The target was the YabJ-like protein from Wallemia mellicola.

Target sequence: MSIQAFSNKQYIPASAPLVQTIKYNGLVFISGCIPLTKQGKIIEGDISLHGKVALEWMKDALAQAGTTPSRVLKVTCFFGCNLEQVPQFNEVYGNFFNEYNHKPCRTGVKVAGLPSIDGVQALVEIECVAAVE

Starting nanobody, numbered sequentially along the chain: QVQLVESGGGLVQAGGSLRLSCAASGRTDSIFVMAWFRQAPGKEREFVAAVYDNGDTSYADSVKGRFTISRDNAKNTVFLQMNSLKPEDTAVYYCAAYVYERDGGTPWVTQYWGQGTQVTVSS

Predicted starting complex, target first:
Amino acid sequence: MSIQAFSNKQYIPASAPLVQTIKYNGLVFISGCIPLTKQGKIIEGDISLHGKVALEWMKDALAQAGTTPSRVLKVTCFFGCNLEQVPQFNEVYGNFFNEYNHKPCRTGVKVAGLPSIDGVQALVEIECVAAVE
Amino acid sequence: QVQLVESGGGLVQAGGSLRLSCAASGRTDSIFVMAWFRQAPGKEREFVAAVYDNGDTSYADSVKGRFTISRDNAKNTVFLQMNSLKPEDTAVYYCAAYVYERDGGTPWVTQYWGQGTQVTVSS
Repeated sequence: MSIQAFSNKQYIPASAPLVQTIKYNGLVFISGCIPLTKQGKIIEGDISLHGKVALEWMKDALAQAGTTPSRVLKVTCFFGCNLEQVPQFNEVYGNFFNEYNHKPCRTGVKVAGLPSIDGVQALVEIECVAAVE
Repeated sequence: QVQLVESGGGLVQAGGSLRLSCAASGRTDSIFVMAWFRQAPGKEREFVAAVYDNGDTSYADSVKGRFTISRDNAKNTVFLQMNSLKPEDTAVYYCAAYVYERDGGTPWVTQYWGQGTQVTVSS
């Protein structure tokens, strides 16, 4: 099976040293999603809004790969916020996957830092692995 | 293409209440979140509260139980009821609106900002 790589170039520019999506052998690997604007900035908002927008980007990348959130196997959440805010994120995250009647495996960790642009830091970054058949 | 105008700021004693309003005009049919932020002198702007098009709300921990966000969809107006005000609530309060702008299926979001309204809470 060949490795298929592709990106939404509006989100991951061609000059970036990474691709948004790898599809191989019935699996899809999605790069970390953060809540970017069209101008390449991070939206201002709380963890709920950052989670909602990042999950929409993940859904878009899954659709481009020919799959859906119902086929996600593993999610990794990197938190730039205090872990006391994770229950608030879990409401958004849970609502997102409940629309698909699905609960993927998950890891969540607080990290030392996430991308920050013009003084606005991403409060969460979300990557996943999904099935594509 | 969305314009936001805040009102209702002023001076109030600690323990008092204020109600802020934000009226949206222009292309308001694509707004999916309206929110309040605040900025105290010498500090970074911080999130206060949001209300989503489905009625869901979220609040900063510092204001939970004291502030209530609500909206009137017929007029595209959002309100912030601020009770039990403390001197640390003193700030310029900004309204924000979040608009979906899809481009070739890409799920872009644009933020629009109001000019702000001053809230001052005295001891």

All structures and outcomes described here are model predictions, and none was measured experimentally.

The first mutant carried T110D in CDR3, and the predicted effect was negative. The binder's Thr110 had made no stable contact, and aspartate only grazed target Lys38 and Gln39. Nearby contacts were lost, including the salt bridge from binder Arg102 to target Glu56. The starting design remained the running best.

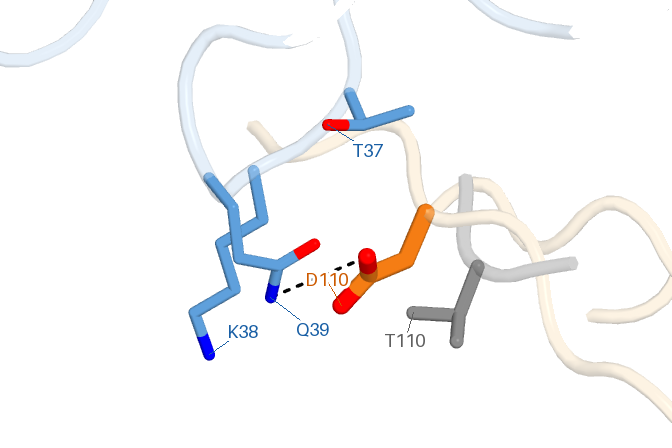
T110D near target Thr37, Lys38 and Gln39, with the old side chain gray, the new one orange and target residues blue. The close-ups each come from a single predicted structure, whose polar contacts are dashed; some don't hold up in repeat predictions, and the text doesn't count them.

Y52R, in CDR2, was computed to be strongly unfavorable. The tyrosine had packed against target Lys52 and hydrogen-bonded to the backbone of Leu49, whereas arginine merely brushed Ser48. A flexible, positive side chain was probably a poor substitute for a ring lying against a lysine.

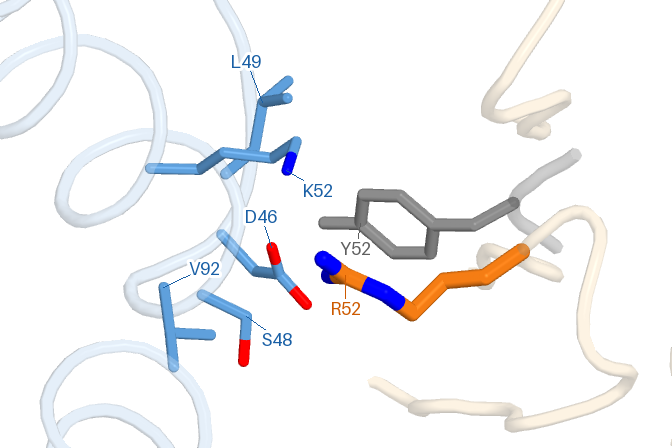
Y52R with target Asp46, Ser48, Leu49 and Lys52.

The CDR1 mutation F32L was far inferior by the score. Phenylalanine had covered target Leu49 and Lys52, but leucine reached only Lys52, and several CDR3 contacts disappeared. Hydrophobicity alone seemed insufficient without the ring's broad face.

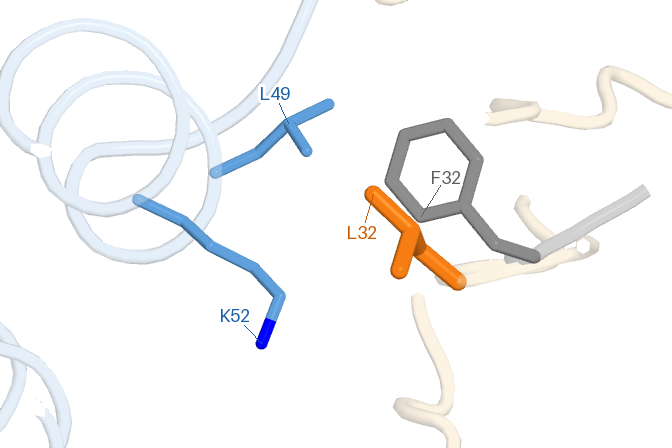
F32L with target Leu49 and Lys52.

Combining T106W, W108F and V109N in CDR3 had a strongly negative predicted effect. Binder Thr106 had hydrogen-bonded to target Asn8 and Gln10, Trp108 had lain against Gln10, Leu36, Thr37, Lys38 and Trp57, and Val109 had packed on Val53. The mutant could not be placed reliably on the target, and no single mutation could be blamed.

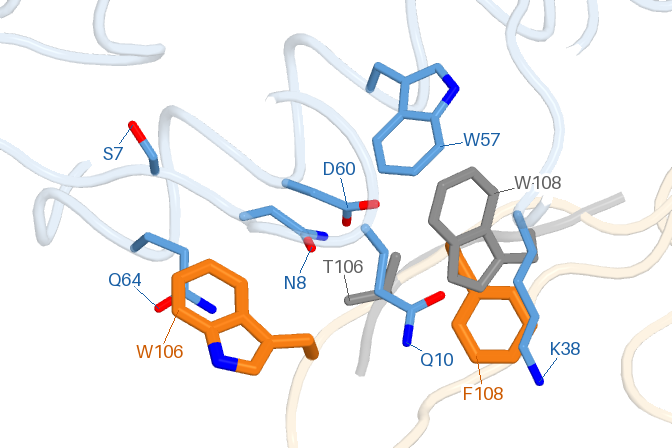
W108F and T106W with target Asn8, Gln10, Lys38 and Trp57.

S58Y, in CDR2, was computed to be about neutral and was not retained. Serine's hydrogen bond to target Asp46 gave way to packing on Ser48 and Gln88 and a hydrogen bond to Glu91. These gains may have been offset, since binder Asp56 now lay near the like-charged Glu91 and binder Arg102 lost its salt bridge.

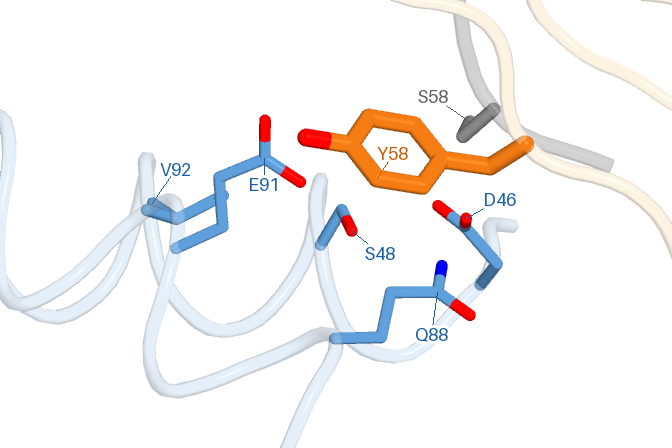
S58Y with target Asp46, Ser48, Gln88 and Glu91.

A mutant with S58D, Y98H and P107A scored as far inferior, and its binding mode was uncertain. In CDR3, binder Tyr98 had packed on target Leu49 and hydrogen-bonded to the Glu44 backbone, while Pro107 had rested on Glu56, Trp57 and Asp60. Smaller side chains may have weakened this packing, and the new aspartate may have repelled target Asp46.

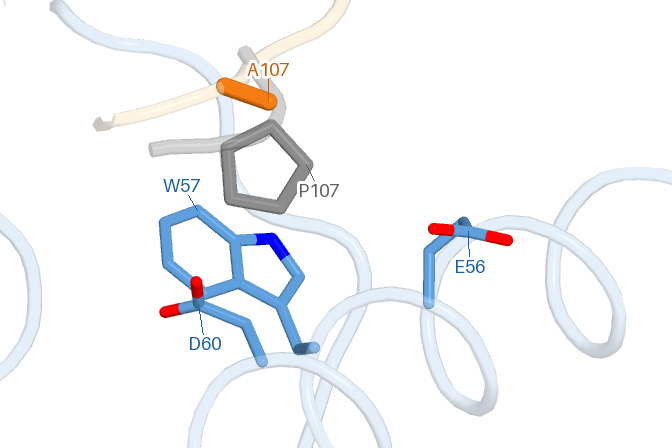
P107A, laid onto the earlier design's pose, with target Glu56, Trp57 and Asp60.

For V109D alone, the predicted effect was strongly negative. The binder's valine had met target Val53 in a nonpolar contact, and with aspartate no dependable complex was obtained. Burying a charge against this hydrophobic patch was the likely cost.

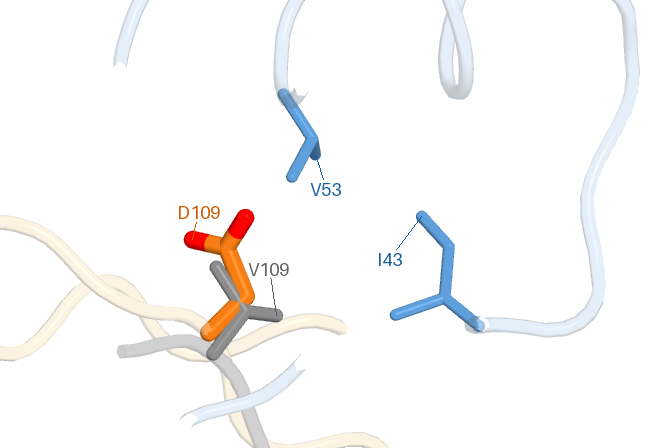
V109D with target Ile43 and Val53.

D56N, in CDR2, was computed to be favorable. The aspartate had lacked a stable partner, whereas asparagine hydrogen-bonded to target Glu91. The amide kept nearly the same shape while replacing a negative charge with a hydrogen-bond donor, which plausibly suited the neighboring acid. Binder Tyr98 and Val109 also gained packing on target Ile43. This mutant became the running best.

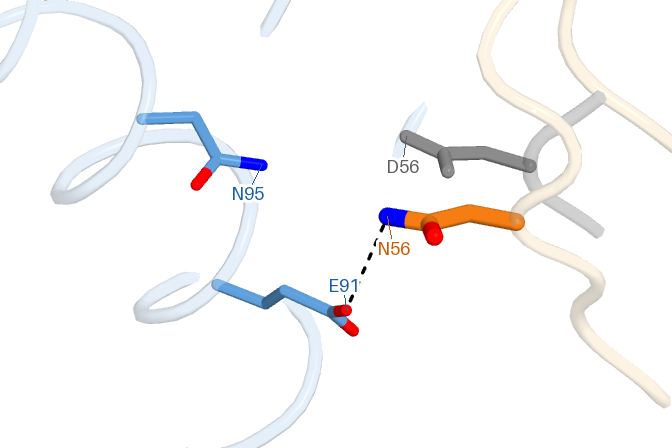
D56N with target Glu91 and Asn95.

On that background, Y52N, Y98D and P107L together were far inferior by the score. Binder Tyr52 had contacted target Asp46, Ser48, Leu49 and Lys52, Tyr98 had contacted Ile43, Glu44 and Leu49, and Pro107 had contacted Trp57 and Asp60. No trustworthy pose emerged, perhaps because small polar groups had replaced both rings.

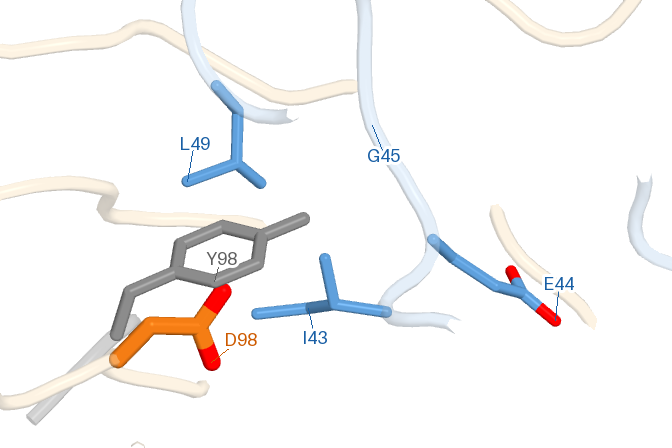
Y98D with target Ile43, Glu44, Gly45 and Leu49.

The single mutation T106E had a strongly negative predicted effect. Glutamate kept a hydrogen bond to target Asn8 but lacked threonine's bond to Gln10 and its packing on Gln10 and Trp57. The longer, charged side chain apparently fitted poorly in this version of CDR3.

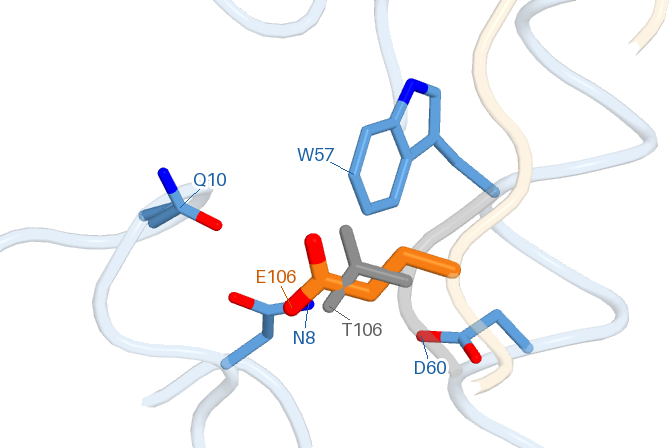
T106E with target Asn8, Gln10, Trp57 and Asp60.

F32Y, Y100D and G105A were jointly computed to be highly unfavorable. Binder Tyr32 kept the contact with target Lys52 but lost Leu49. In CDR3, Asp100 lost tyrosine's faint contacts with target Lys52 and Glu56, possibly repelled by the latter, while Ala105, like glycine, only skimmed Asp60. The salt bridge from binder Asp103 to target Lys38 also broke.

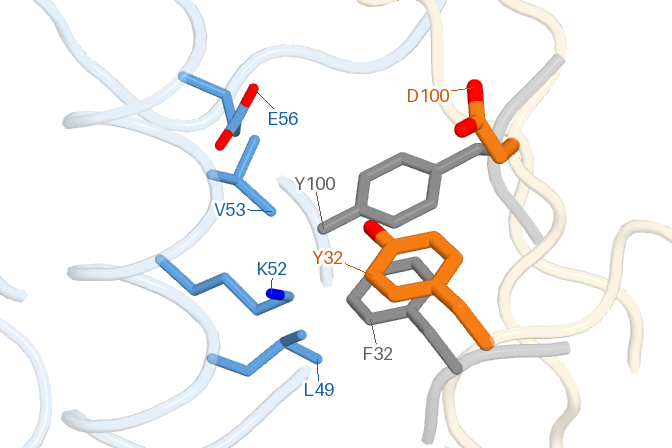
F32Y and Y100D with target Leu49, Lys52, Val53 and Glu56.

The mutant combining Y52F, Y100F and P107L was superior by the score. Binder Phe52 gave up tyrosine's hydrogen bonds but packed on target Ser48, Leu49 and Lys52, suggesting that the ring mattered more than the hydroxyl. Phe100 turned a marginal contact into packing on target Val53 and Glu56, and Leu107 lay on Glu56 and Asp60 in place of Trp57 and Asp60. Binder Arg102 gained a salt bridge to target Asp60. Better nonpolar coverage of this helix may explain the result, though the contributions were not separated. All three mutations entered the running best.

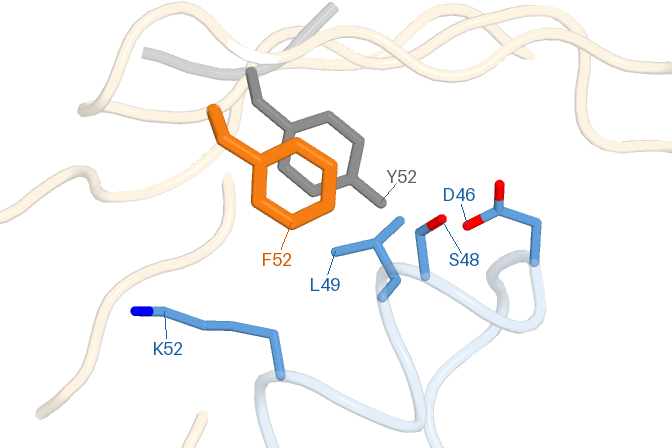
Y52F with target Asp46, Ser48, Leu49 and Lys52.

When T110D was tried on this design, the predicted effect was negligible, and it was not kept. Aspartate again made only glancing contact with target Lys38 and Gln39, where threonine had made none. This time the other contacts survived, suggesting that the earlier penalty depended on the surrounding sequence.

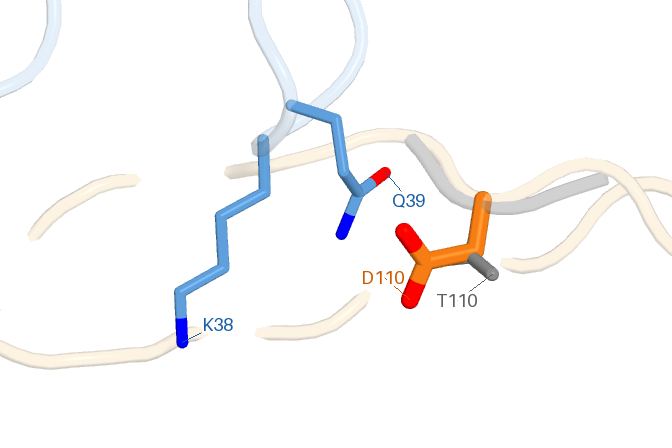
T110D with target Lys38 and Gln39.

F32L, F52L and S58N together were computed to be strongly unfavorable. Binder Phe32 had packed on target Lys52 and Val53, and Phe52 on Ser48, Leu49 and Lys52, but neither leucine held a stable contact. Asn58 preserved the hydrogen bond to target Asp46, so the missing rings were the likelier cause.

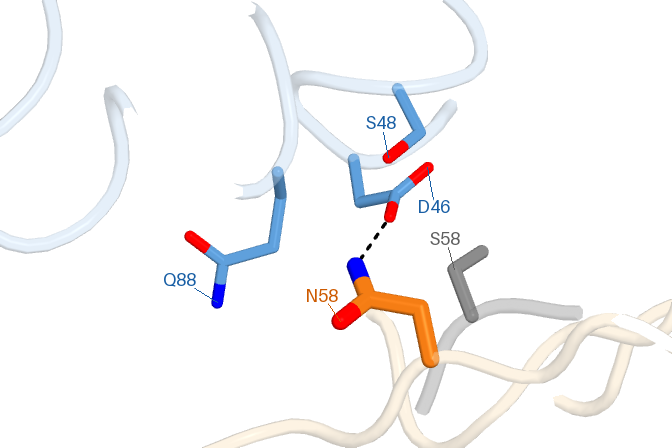
S58N with target Asp46, Ser48 and Gln88.

The predicted effect of V33A, S58T and T106E was positive, and this mutant became the running best. In CDR1, alanine retained little of valine's packing on target Leu49. Binder Thr58 kept the hydrogen bond to target Asp46 and added packing on Gln88, plausibly through its extra methyl group. Glu106 still packed on target Asn8 but exchanged threonine's hydrogen bonds to Asn8 and Gln10 for one to the Lys9 backbone. Since T106E had been unfavorable alone, either the altered loop accommodated it or the other mutations outweighed its cost.

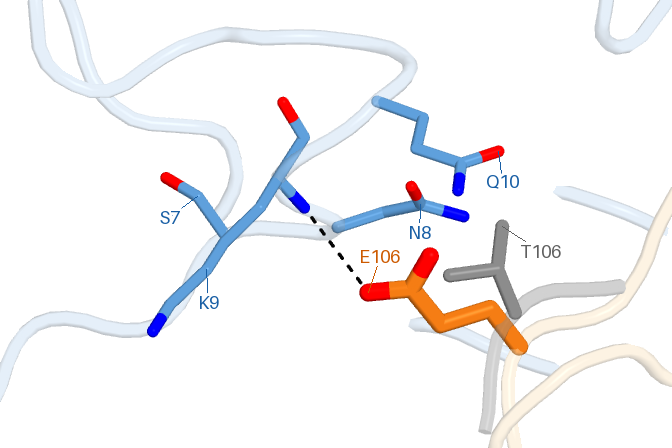
T106E with target Ser7, Asn8, Lys9 and Gln10.

Y98N was far inferior by the score. The binder's tyrosine had spanned target Ile43 and Leu49 while hydrogen-bonding to the Glu44 backbone, and the mutant could not be positioned with confidence. Asparagine was probably too short and polar to do the same.

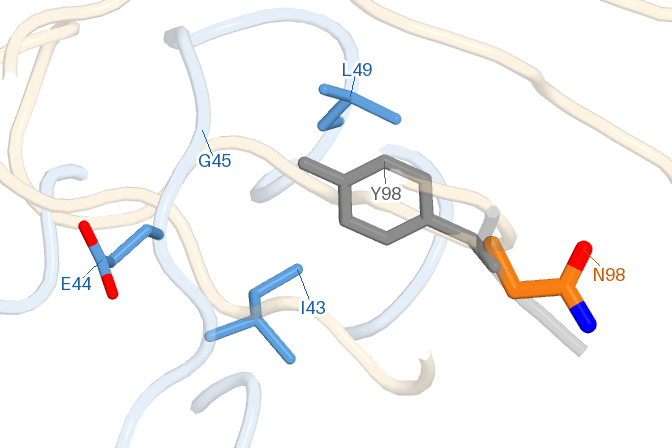
Y98N, laid onto the earlier design's pose, with target Ile43, Glu44, Gly45 and Leu49.

The overall best design therefore carried V33A, Y52F, D56N, S58T, Y100F, T106E and P107L. It was far superior to the start by the score, and its interface was predicted with confidence.

Final sequence: QVQLVESGGGLVQAGGSLRLSCAASGRTDSIFAMAWFRQAPGKEREFVAAVFDNGNTTYADSVKGRFTISRDNAKNTVFLQMNSLKPEDTAVYYCAAYVFERDGGELWVTQYWGQGTQVTVSS

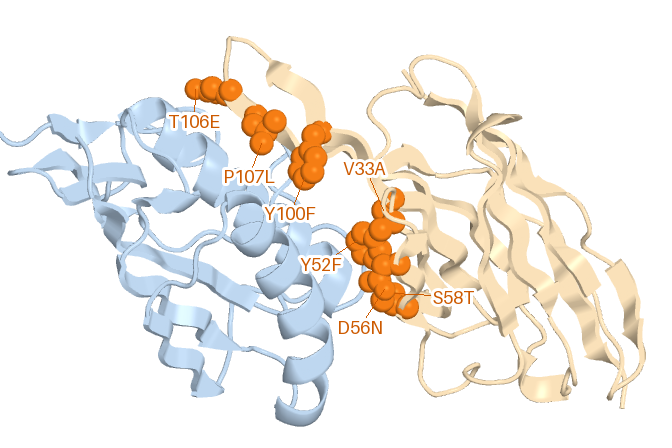
The final complex, with the target pale blue, the binder pale orange and side chains that differ from the start as orange spheres.

Overall, the predictions favored aromatic side chains against the target helix running from Ser48 to Asp60: phenylalanine at binder positions 32, 52 and 100, and tyrosine at 98, which also reached the target's Ile43 and Glu44. They favored nonpolar residues at 107 and 109, a hydrogen-bond donor at 58 facing target Asp46, and a neutral amide at 56 near target Glu91.

The best design also retained Trp108 against target Gln10, Tyr11, Thr37 and Lys38. Binder Phe37, Phe47, Gln111 and Trp113 packed on the target loop from Ile43 to Asp46, while binder Arg45, Arg102 and Asp103 formed salt bridges with target Glu44, Asp60 and Lys38, respectively. Most of these were never varied, so their importance was inferred from contacts alone.

The predictions disfavored removing the rings at binder positions 32, 52 and 98 or placing a charge at 109. Aspartate at 110 offered no benefit, and glutamate at 106 appeared in a favorable mutant only alongside other changes.